# Engineering a nanobody against a staphylobilin-producing heme oxygenase

The target is a staphylobilin-producing heme oxygenase, a bacterial enzyme that breaks down heme to release iron. The site considered here is mostly helical, with acidic side chains bordering a hydrophobic patch.

Target sequence: MFVNIVQFPPVRKGKDEEFTKWFTWSNAVYEKFDGFISRRLLKPTRGKKNYAAIVEHESEETFMAMHLSDERQTAWEKVEPLLDGSPTPGFYEVIITSENK

Starting nanobody sequence: QVQLQESGGGLVQAGGSLRLSCAASGRTSSIRGMGWYRQAPGKEREFVATISRDGYSFYADSVKGRFTISRDNAKNTVYLQMNSLKPEDTAVYYCAAITPGGSGRVTSAPGYNYWGQGTQVTVSS

Computed backbone of the complex, before any changes:
Amino acid sequence: MFVNIVQFPPVRKGKDEEFTKWFTWSNAVYEKFDGFISRRLLKPTRGKKNYAAIVEHESEETFMAMHLSDERQTAWEKVEPLLDGSPTPGFYEVIITSENK
Amino acid sequence: QVQLQESGGGLVQAGGSLRLSCAASGRTSSIRGMGWYRQAPGKEREFVATISRDGYSFYADSVKGRFTISRDNAKNTVYLQMNSLKPEDTAVYYCAAITPGGSGRVTSAPGYNYWGQGTQVTVSS
């Protein structure tokens, strides 16, 4: 399982509601791709005030196919004006998972 | 329209290195990603590596740690540095590019719209 942990730059002043609405809308776009597992928005409880996201795919190949898509480019163009900078990705492979639940 | 021109193929001893180049021309601003595929005699064409316009690279398991894909944006050129070459790396190497529209709505591996003519890499034991 391939994981992208995204660190967003600061959301521009007064744009938090628009940003979270964008994230909800974009979930519907991304969930249609082959290999999509989950996508979650994280709000910090301490320290830095920046949002993060966790995105899970079946493989790096399915993530790359989504990353190169027209749909991803369109989604990025919608959110770019809401952000004060660019997101920072972090790529991981799941190597250990708990067995319960 | 996009044109791709490969270079850098040749004959090399096992354990050696080669660097392939792929120069893109034409409407290069439309390219979302470029990559390399290879085809050995009697086998199907297989994925080797790709790099997105924003610099994210992805590799086949068989070449991870030995091959490095990179991009020079000023030259519209993608490179494949191939180290620790093995006889099983012998193939014709094809450059490929993904652009928007047309059949490029595919979310799977065969989404490359443009292909080069190929360059031969031969690794002798």
């Amino acid at each position: 399982m391939f994981v992208n942990i995204v660190q967003f730059p600061p959301v521009r002043k007064g744009k938090d509601e628009e940003f979270t609405k964008w994230f909800t809308w974009s979930n519907a776009v991304y969930e249609k791709f082959d290999g999509f597992i989950s996508r979650r928005l994280l709000k910090p409880t301490r320290g830095k005030k920046n949002y993060a996201a966790i995105v899970e795919h079946e493989s790096e190949e399915t993530f790359m196919a989504m990353h190169l898509s027209d749909e991803r480019q369109t989604a990025w163009e919608k959110v770019e004006p809401l952000l004060d900078g660019s997101p920072t990705p972090g790529f991981y492979e799941v190597i250990i998972t708990s067995e319960n639940k | 329209q996009v044109q791709l021109q490969e270079s850098g193929g040749g004959l090399v001893q096992a354990g050696g290195s080669l660097r392939l180049s792929c120069a893109a021309s034409g409407r290069t601003s439309s390219i979302r990603g470029m990559g390399w595929y290879r085809q050995a005699p009697g086998k199907e064409r297989e994925f080797v590596a790709t790099i997105s316009r924003d610099g994210y690279s992805f590799y086949a398991d068989s070449v991870k740690g030995r091959f490095t894909i990179s991009r020079d944006n000023a030259k519209n050129t993608v490179y494949l540095q191939m180290n620790s070459l093995k006889p099983e790396d012998t193939a014709v190497y094809y450059c490929a590019a993904i652009t928007p529209g047309g059949s490029g709505r595919v979310t799977s591996a065969p989404g490359y719209n443009y292909w080069g003519q190929g360059t031969q890499v031969t690794v002798s034991s």

All structures and binding effects described here are computed, and none is measured. Residues are numbered sequentially along each chain, rather than by an antibody scheme.

The starting nanobody uses all three binding loops, CDR1 to CDR3. In CDR1, Arg32 rests on target Leu68 and forms a salt bridge with target Asp70. In CDR2, Thr50, Tyr56 and Phe58 cover the surface around target Glu60 and Met64, while Asp54 hydrogen-bonds to target His67. In CDR3, the backbone of Gly101 hydrogen-bonds to target Asp70. Each mutant is built on the working design, the best sequence so far, and its substitutions are kept only if the prediction improves.

## 1. Positions 107 and 109

Changing threonine 107 and alanine 109 to tyrosine is worth a look, because it leaves predicted binding about the same. Neither CDR3 position makes a lasting contact before or after, so the new rings apparently have nothing to grip. Binder Arg32 loses its packing on target Leu68 without evident cost. The starting sequence remains the working design.

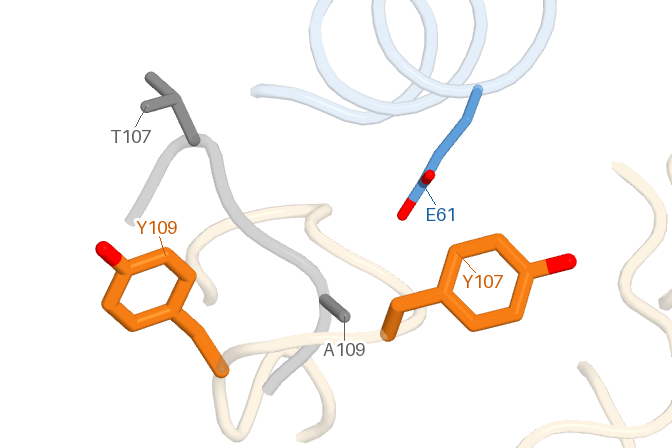
Threonine 107 and alanine 109 to tyrosine near target Glu61, with the old binder overlaid on the new pose, old side chains gray, new ones orange and target residues blue. Throughout, dashed lines are the polar contacts of just the one model drawn; the text follows the consensus of the predictions, so the two can differ.

## 2. Positions 57 and 101

With serine 57 to arginine and glycine 101 to alanine, predicted affinity falls below that of the working design. Ser57 only grazes target Glu60, whereas Gly101 bonds to target Asp70. Adding a methyl group may disturb that backbone contact, but the mutant cannot be placed reliably on the target.

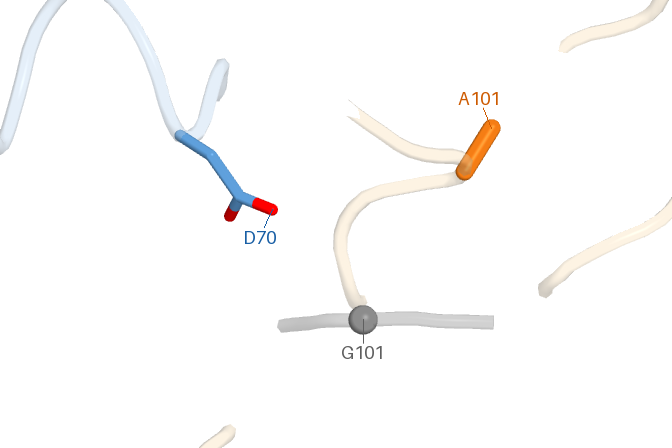
Glycine 101 to alanine, overlaid on the earlier pose beside target Asp70.

## 3. Positions 56, 101 and 108

Given tyrosine 56 to phenylalanine, glycine 101 to asparagine and serine 108 to tyrosine, the nanobody is expected to bind much less readily. No dependable complex emerges. Phenylalanine lacks the hydroxyl that bonds to target Glu60, and asparagine restricts the backbone facing target Asp70. Either may matter, while Ser108 has no stable contact to lose.

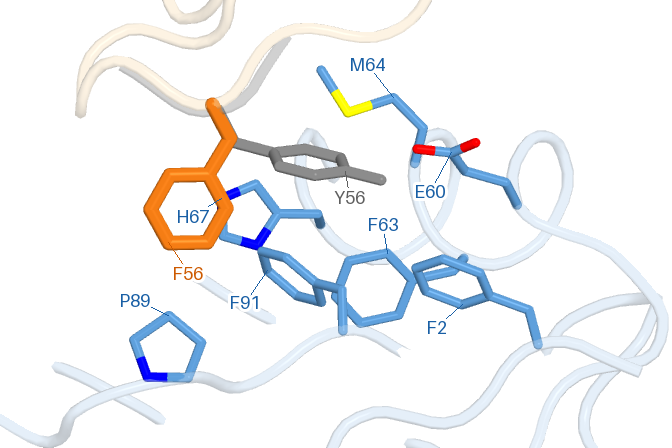
Tyrosine 56 to phenylalanine, overlaid on the earlier pose among target Glu60, Phe63, Met64 and Phe91.

## 4. Positions 52, 54 and 98

Serine 52 to aspartate, aspartate 54 to tyrosine and isoleucine 98 to proline merit attention, because together they impair predicted binding. The pose is uncertain. The substitutions remove the carboxylate that bonds to target His67, bring a charge near hydrophobic target Leu68 and constrain CDR3, any of which could be costly.

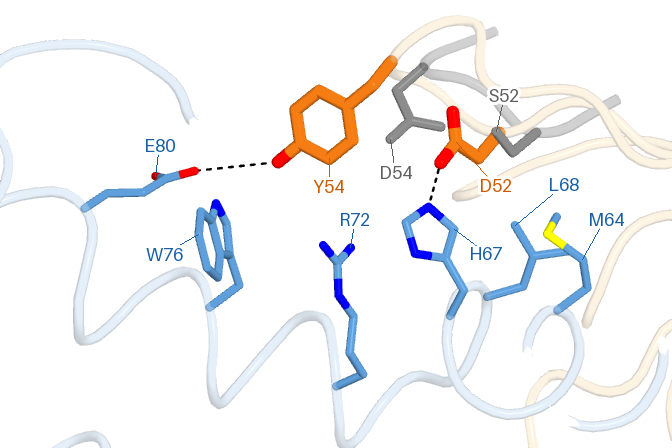
Aspartate 54 to tyrosine and serine 52 to aspartate, near target Met64, His67, Leu68 and Arg72.

## 5. Positions 33 and 101

For glycine 33 to phenylalanine with glycine 101 to arginine, computed affinity is diminished. The glycines lie by target Leu68 and Asp70, respectively, where large side chains may not fit. Without a reliable structure, crowding remains an inference.

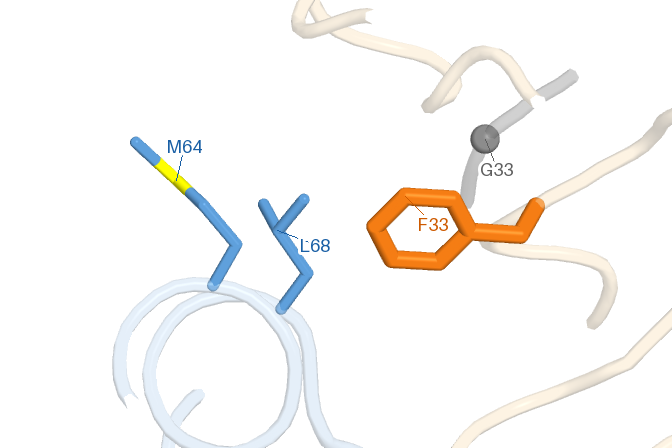
Glycine 33 to phenylalanine, near target Met64 and Leu68.

## 6. Positions 32, 56 and 58

After arginine 32 to lysine, tyrosine 56 to isoleucine and phenylalanine 58 to histidine, the nanobody is predicted to bind less readily. The original residues supply the salt bridge to target Asp70 and much of the packing around target Glu60. Lysine keeps the charge but changes its geometry, and the other replacements offer less nonpolar surface. Their contacts are unresolved.

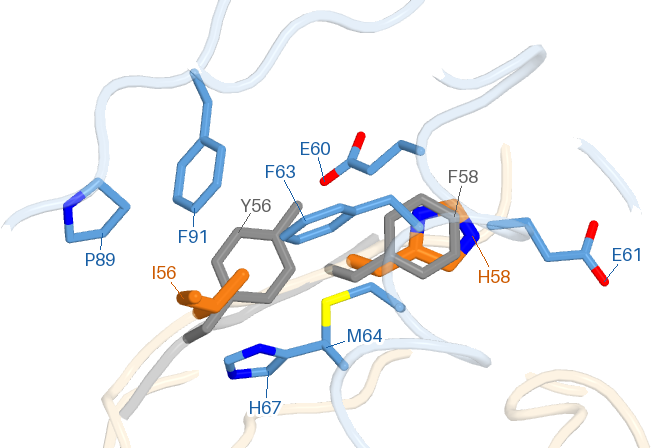
Tyrosine 56 to isoleucine and phenylalanine 58 to histidine, near target Glu60, Glu61, Met64 and Phe91.

## 7. Positions 58 and 111

Phenylalanine 58 to tyrosine with glycine 111 to arginine is worth examining, because it improves predicted binding. Tyr58 keeps the packing on target Glu60 and Glu61 and extends it to Met64. In CDR3, Arg111 hydrogen-bonds to the backbone of target Leu68, where glycine makes no steady contact. Its long side chain is well suited to reaching backbone carbonyls, although either substitution could explain the gain.

Elsewhere, binder Ser52 and Asp54 settle against target Leu68 and His67, respectively, and binder Arg32 loses its packing on target Leu68 and Asp70. Both substitutions enter the working design.

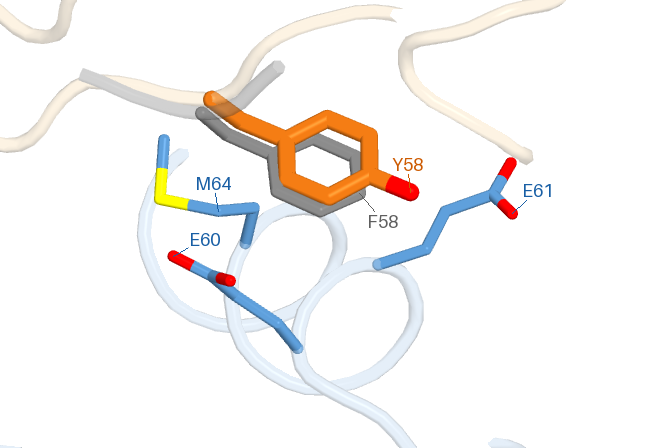
Phenylalanine 58 to tyrosine, beside target Glu60, Glu61 and Met64.

## 8. Positions 98 and 104

With isoleucine 98 to tyrosine and glycine 104 to methionine, predicted affinity drops sharply. Ile98 lies against target Leu68, and Gly104 brushes target Ala65. Larger residues may crowd this face of CDR3, though no trustworthy pose is available to show it.

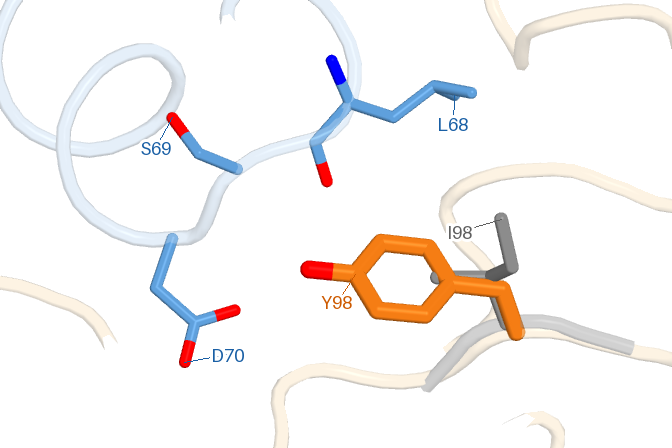
Isoleucine 98 to tyrosine, overlaid on the earlier pose near target Leu68, Ser69 and Asp70.

## 9. Positions 32, 99 and 103

Given arginine 32 to histidine, threonine 99 to glycine and serine 103 to arginine, the nanobody is expected to bind more readily. His32 trades the salt bridge with target Asp70 for a hydrogen bond, keeps contact with target Gln73 and packs against target Leu68. Gly99 just reaches target Asp70, and Arg103 forms a salt bridge with target Glu71 from a previously unengaged position.

Binder Arg111 also gains a bond to the backbone of target Ala65, while binder Ser52 loses its packing on target Leu68. The new charge pairing plausibly helps, but its share is not isolated. All three substitutions are carried forward.

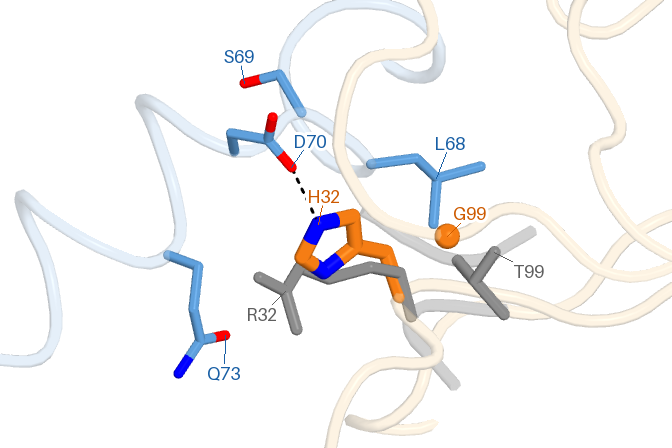
Arginine 32 to histidine and threonine 99 to glycine, near target Leu68, Asp70 and Gln73.

## 10. Positions 56 and 58

Tyrosine 56 to asparagine with tyrosine 58 to alanine deserves a look, because it severely impairs predicted binding. In the working design, Tyr56 now contacts target Met64, His67, Pro89 and Phe91, and Tyr58 covers target Glu60, Glu61 and Met64. Removing both rings probably strips away much of the CDR2 packing, and no convincing complex remains.

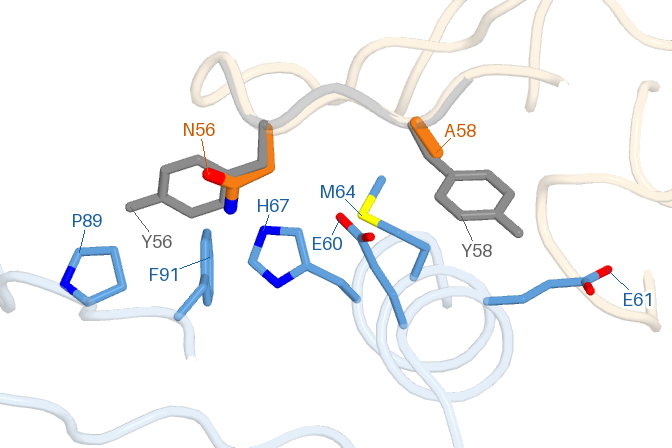
Tyrosine 56 to asparagine and tyrosine 58 to alanine, overlaid on the earlier pose near target Glu60, Met64 and Phe91.

## 11. Positions 32 and 56

For histidine 32 to glutamine with tyrosine 56 to asparagine, computed affinity is greatly diminished. The pose is uncertain even with Tyr58 intact. Amides can form hydrogen bonds, but they may be poor substitutes for rings lying against target Leu68 and Phe91.

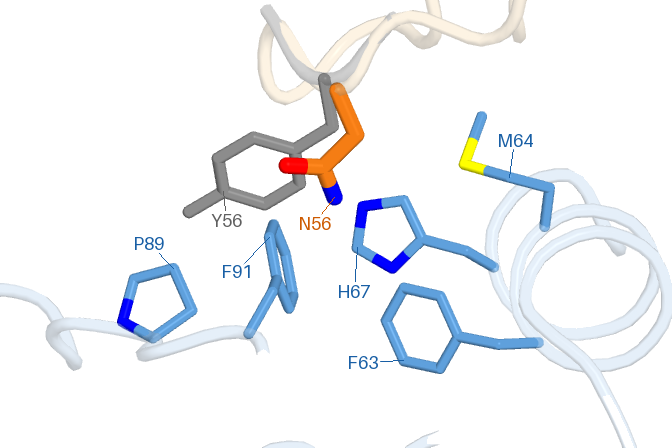
Tyrosine 56 to asparagine, overlaid on the earlier pose near target Met64, His67 and Phe91.

## 12. Positions 32, 103 and 107

After histidine 32 to glutamine, arginine 103 to alanine and threonine 107 to lysine, the nanobody is predicted to bind far less readily. Each original residue engages a target carboxylate: Asp70, Glu71 and Glu61, respectively. Thr107, initially idle, has by now gained a hydrogen bond. Alanine cannot keep the salt bridge, but with no settled pose the loss cannot be apportioned.

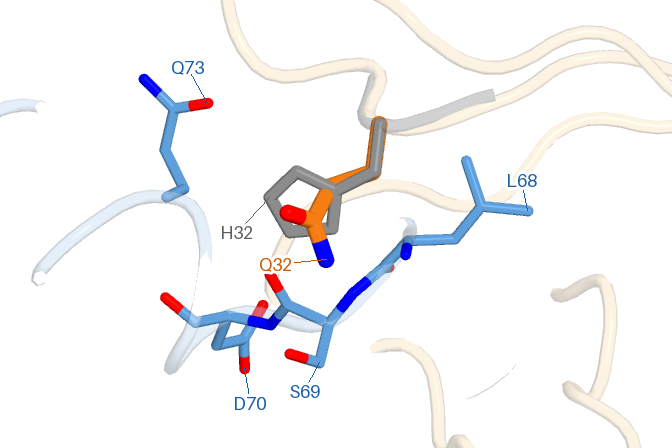
Histidine 32 to glutamine, overlaid on the earlier pose near target Leu68, Asp70 and Gln73.

## 13. Positions 33 and 106

Glycine 33 to tryptophan with valine 106 to isoleucine is instructive, because it strongly impairs predicted binding. Gly33 skims target Leu68, and Val106 sits on target Met64 and Ala65. Added bulk, particularly the indole ring, may hold the surfaces apart, although the mutant's placement is unresolved.

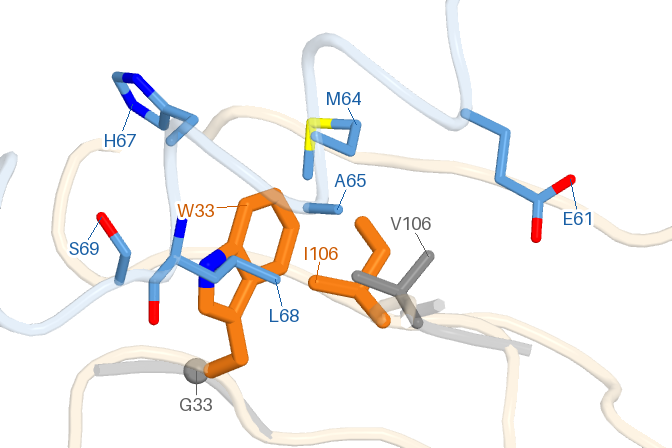
Valine 106 to isoleucine and glycine 33 to tryptophan, overlaid on the earlier pose near target Met64, Ala65 and Leu68.

## 14. Positions 56 and 110

With tyrosine 56 to valine and proline 110 to serine, predicted affinity improves. Val56 gives up target Pro89 but retains Met64, His67 and Phe91, so a compact nonpolar residue appears sufficient here. Like the proline it replaces, Ser110 makes no lasting contact, though it might relax CDR3. The contacts alone do not explain the gain. Both substitutions join the working design.

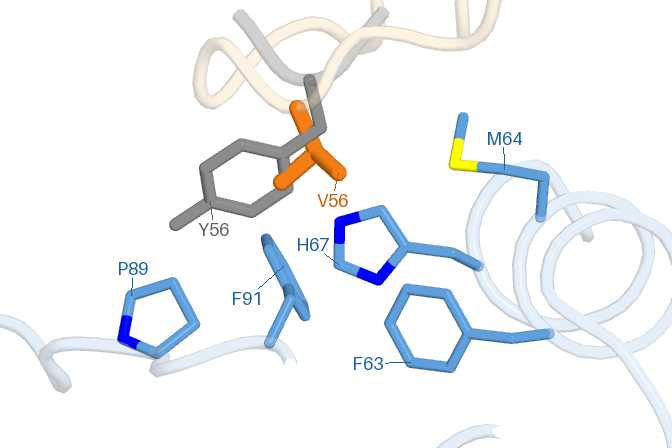
Tyrosine 56 to valine, among target Met64, His67, Pro89 and Phe91.

## 15. Positions 32, 50 and 101

Given histidine 32 to glycine, threonine 50 to serine and glycine 101 to serine, the nanobody is expected to bind much less readily. Thr50 touches target Met64 and Leu68 only lightly, but His32 and Gly101 both bond to target Asp70. Disturbing them together may explain why no reliable complex is found.

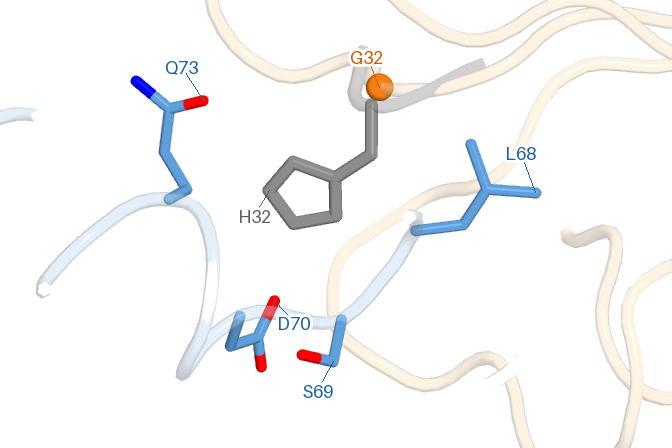
Histidine 32 to glycine, overlaid on the earlier pose near target Leu68, Asp70 and Gln73.

## 16. Positions 58, 103 and 107

Tyrosine 58 to leucine, arginine 103 to serine and threonine 107 to isoleucine repay study, because together they impair predicted binding. Leu58 keeps target Glu60 and Met64 but loses Glu61. Ser103 forfeits the salt bridge to target Glu71, and Ile107 touches target Glu61 without a hydrogen bond. Binder Arg111 also releases target Ala65. The remaining packing seems unable to make up for the lost polar contacts.

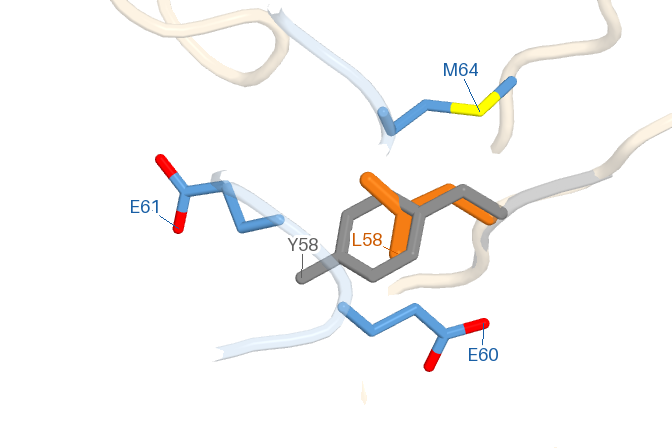
Tyrosine 58 to leucine, beside target Glu60, Glu61 and Met64.

## 17. Positions 33 and 111

For glycine 33 to tryptophan with arginine 111 to leucine, computed affinity falls steeply. A leucine side chain cannot reproduce the bonds to the backbone of target Ala65 and Leu68, and tryptophan may again crowd the interface. The pose is undetermined, and either change could be responsible.

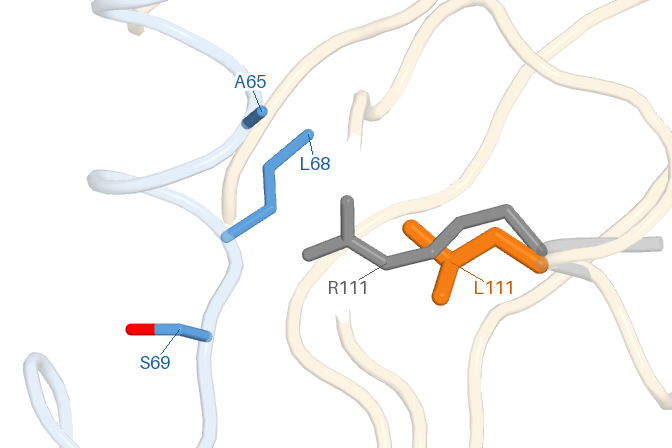
Arginine 111 to leucine, overlaid on the earlier pose near target Ala65, Leu68 and Ser69.

## 18. Positions 52 and 56

After serine 52 to alanine and valine 56 to tyrosine, the nanobody is predicted to bind less readily. Ala52, like serine, makes only glancing contacts. Tyr56 hydrogen-bonds to target Glu60 and packs against target Phe63, Met64 and Phe91, but leaves His67. Binder Thr50 and Asp54 gain packing on target Met64 and His67, respectively. These contacts do not explain the decline, which fits a preference for Val56, Ser52 or both.

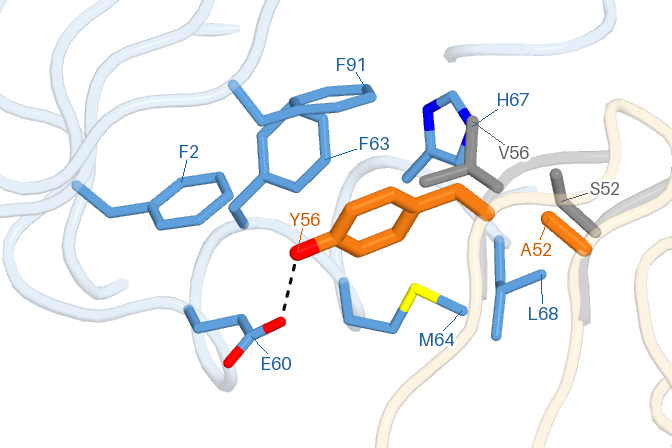
Valine 56 to tyrosine and serine 52 to alanine, near target Glu60, Met64, His67 and Phe91.

## 19. Positions 56 and 104

Changing valine 56 and glycine 104 to leucine is worth a look, because it greatly impairs predicted binding. Leu56 adds target Phe63 to valine's contacts, while Leu104 still only brushes target Ala65. Binder His32, Ser52 and Arg103 gain packing on target Ser69, Leu68 and Phe33, respectively. However, binder Val106 and Arg111 both lose target Ala65, suggesting that bulk at 104 may unseat CDR3.

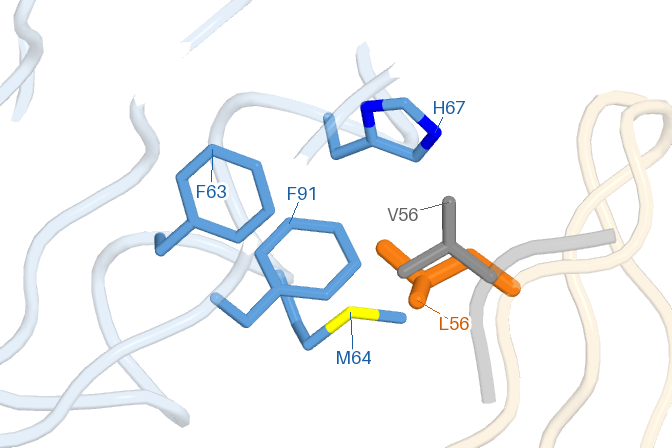
Valine 56 to leucine, among target Phe63, Met64, His67 and Phe91.

## What the target wants from a binder

The best design is mutant 14, which carries His32, Val56, Tyr58, Gly99, Arg103, Ser110 and Arg111. Its predicted binding is far better than that of the starting nanobody, and its interface is modelled with confidence.

Final sequence: QVQLQESGGGLVQAGGSLRLSCAASGRTSSIHGMGWYRQAPGKEREFVATISRDGVSYYADSVKGRFTISRDNAKNTVYLQMNSLKPEDTAVYYCAAIGPGGRGRVTSASRYNYWGQGTQVTVSS

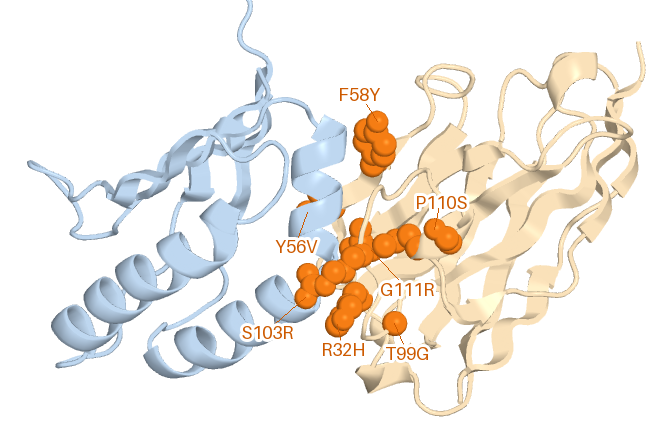
The final complex, with the target pale blue, the binder pale orange and side chains that differ from the start as orange spheres.

The predictions favor close packing over target Met64, Leu68 and Phe91, supplied by compact nonpolar residues at binder positions 56, 98 and 106 and a tyrosine at 58. Around this patch they favor polar partners for the target's acids: binder His32 and the Gly101 backbone for Asp70, binder Arg103 for Glu71, and binder Arg105 and Thr107 for Glu61. Binder Asp54 pairs with target His67 and Arg72, and binder Arg111 reaches the target backbone at Ala65 and Leu68.

The predictions disfavor mutants that enlarge binder glycines 33, 101 or 104, put asparagine at 56, or remove the arginines at 103 and 111. Because every mutant combines substitutions, these preferences are inferred from combinations and are less certain for any single residue.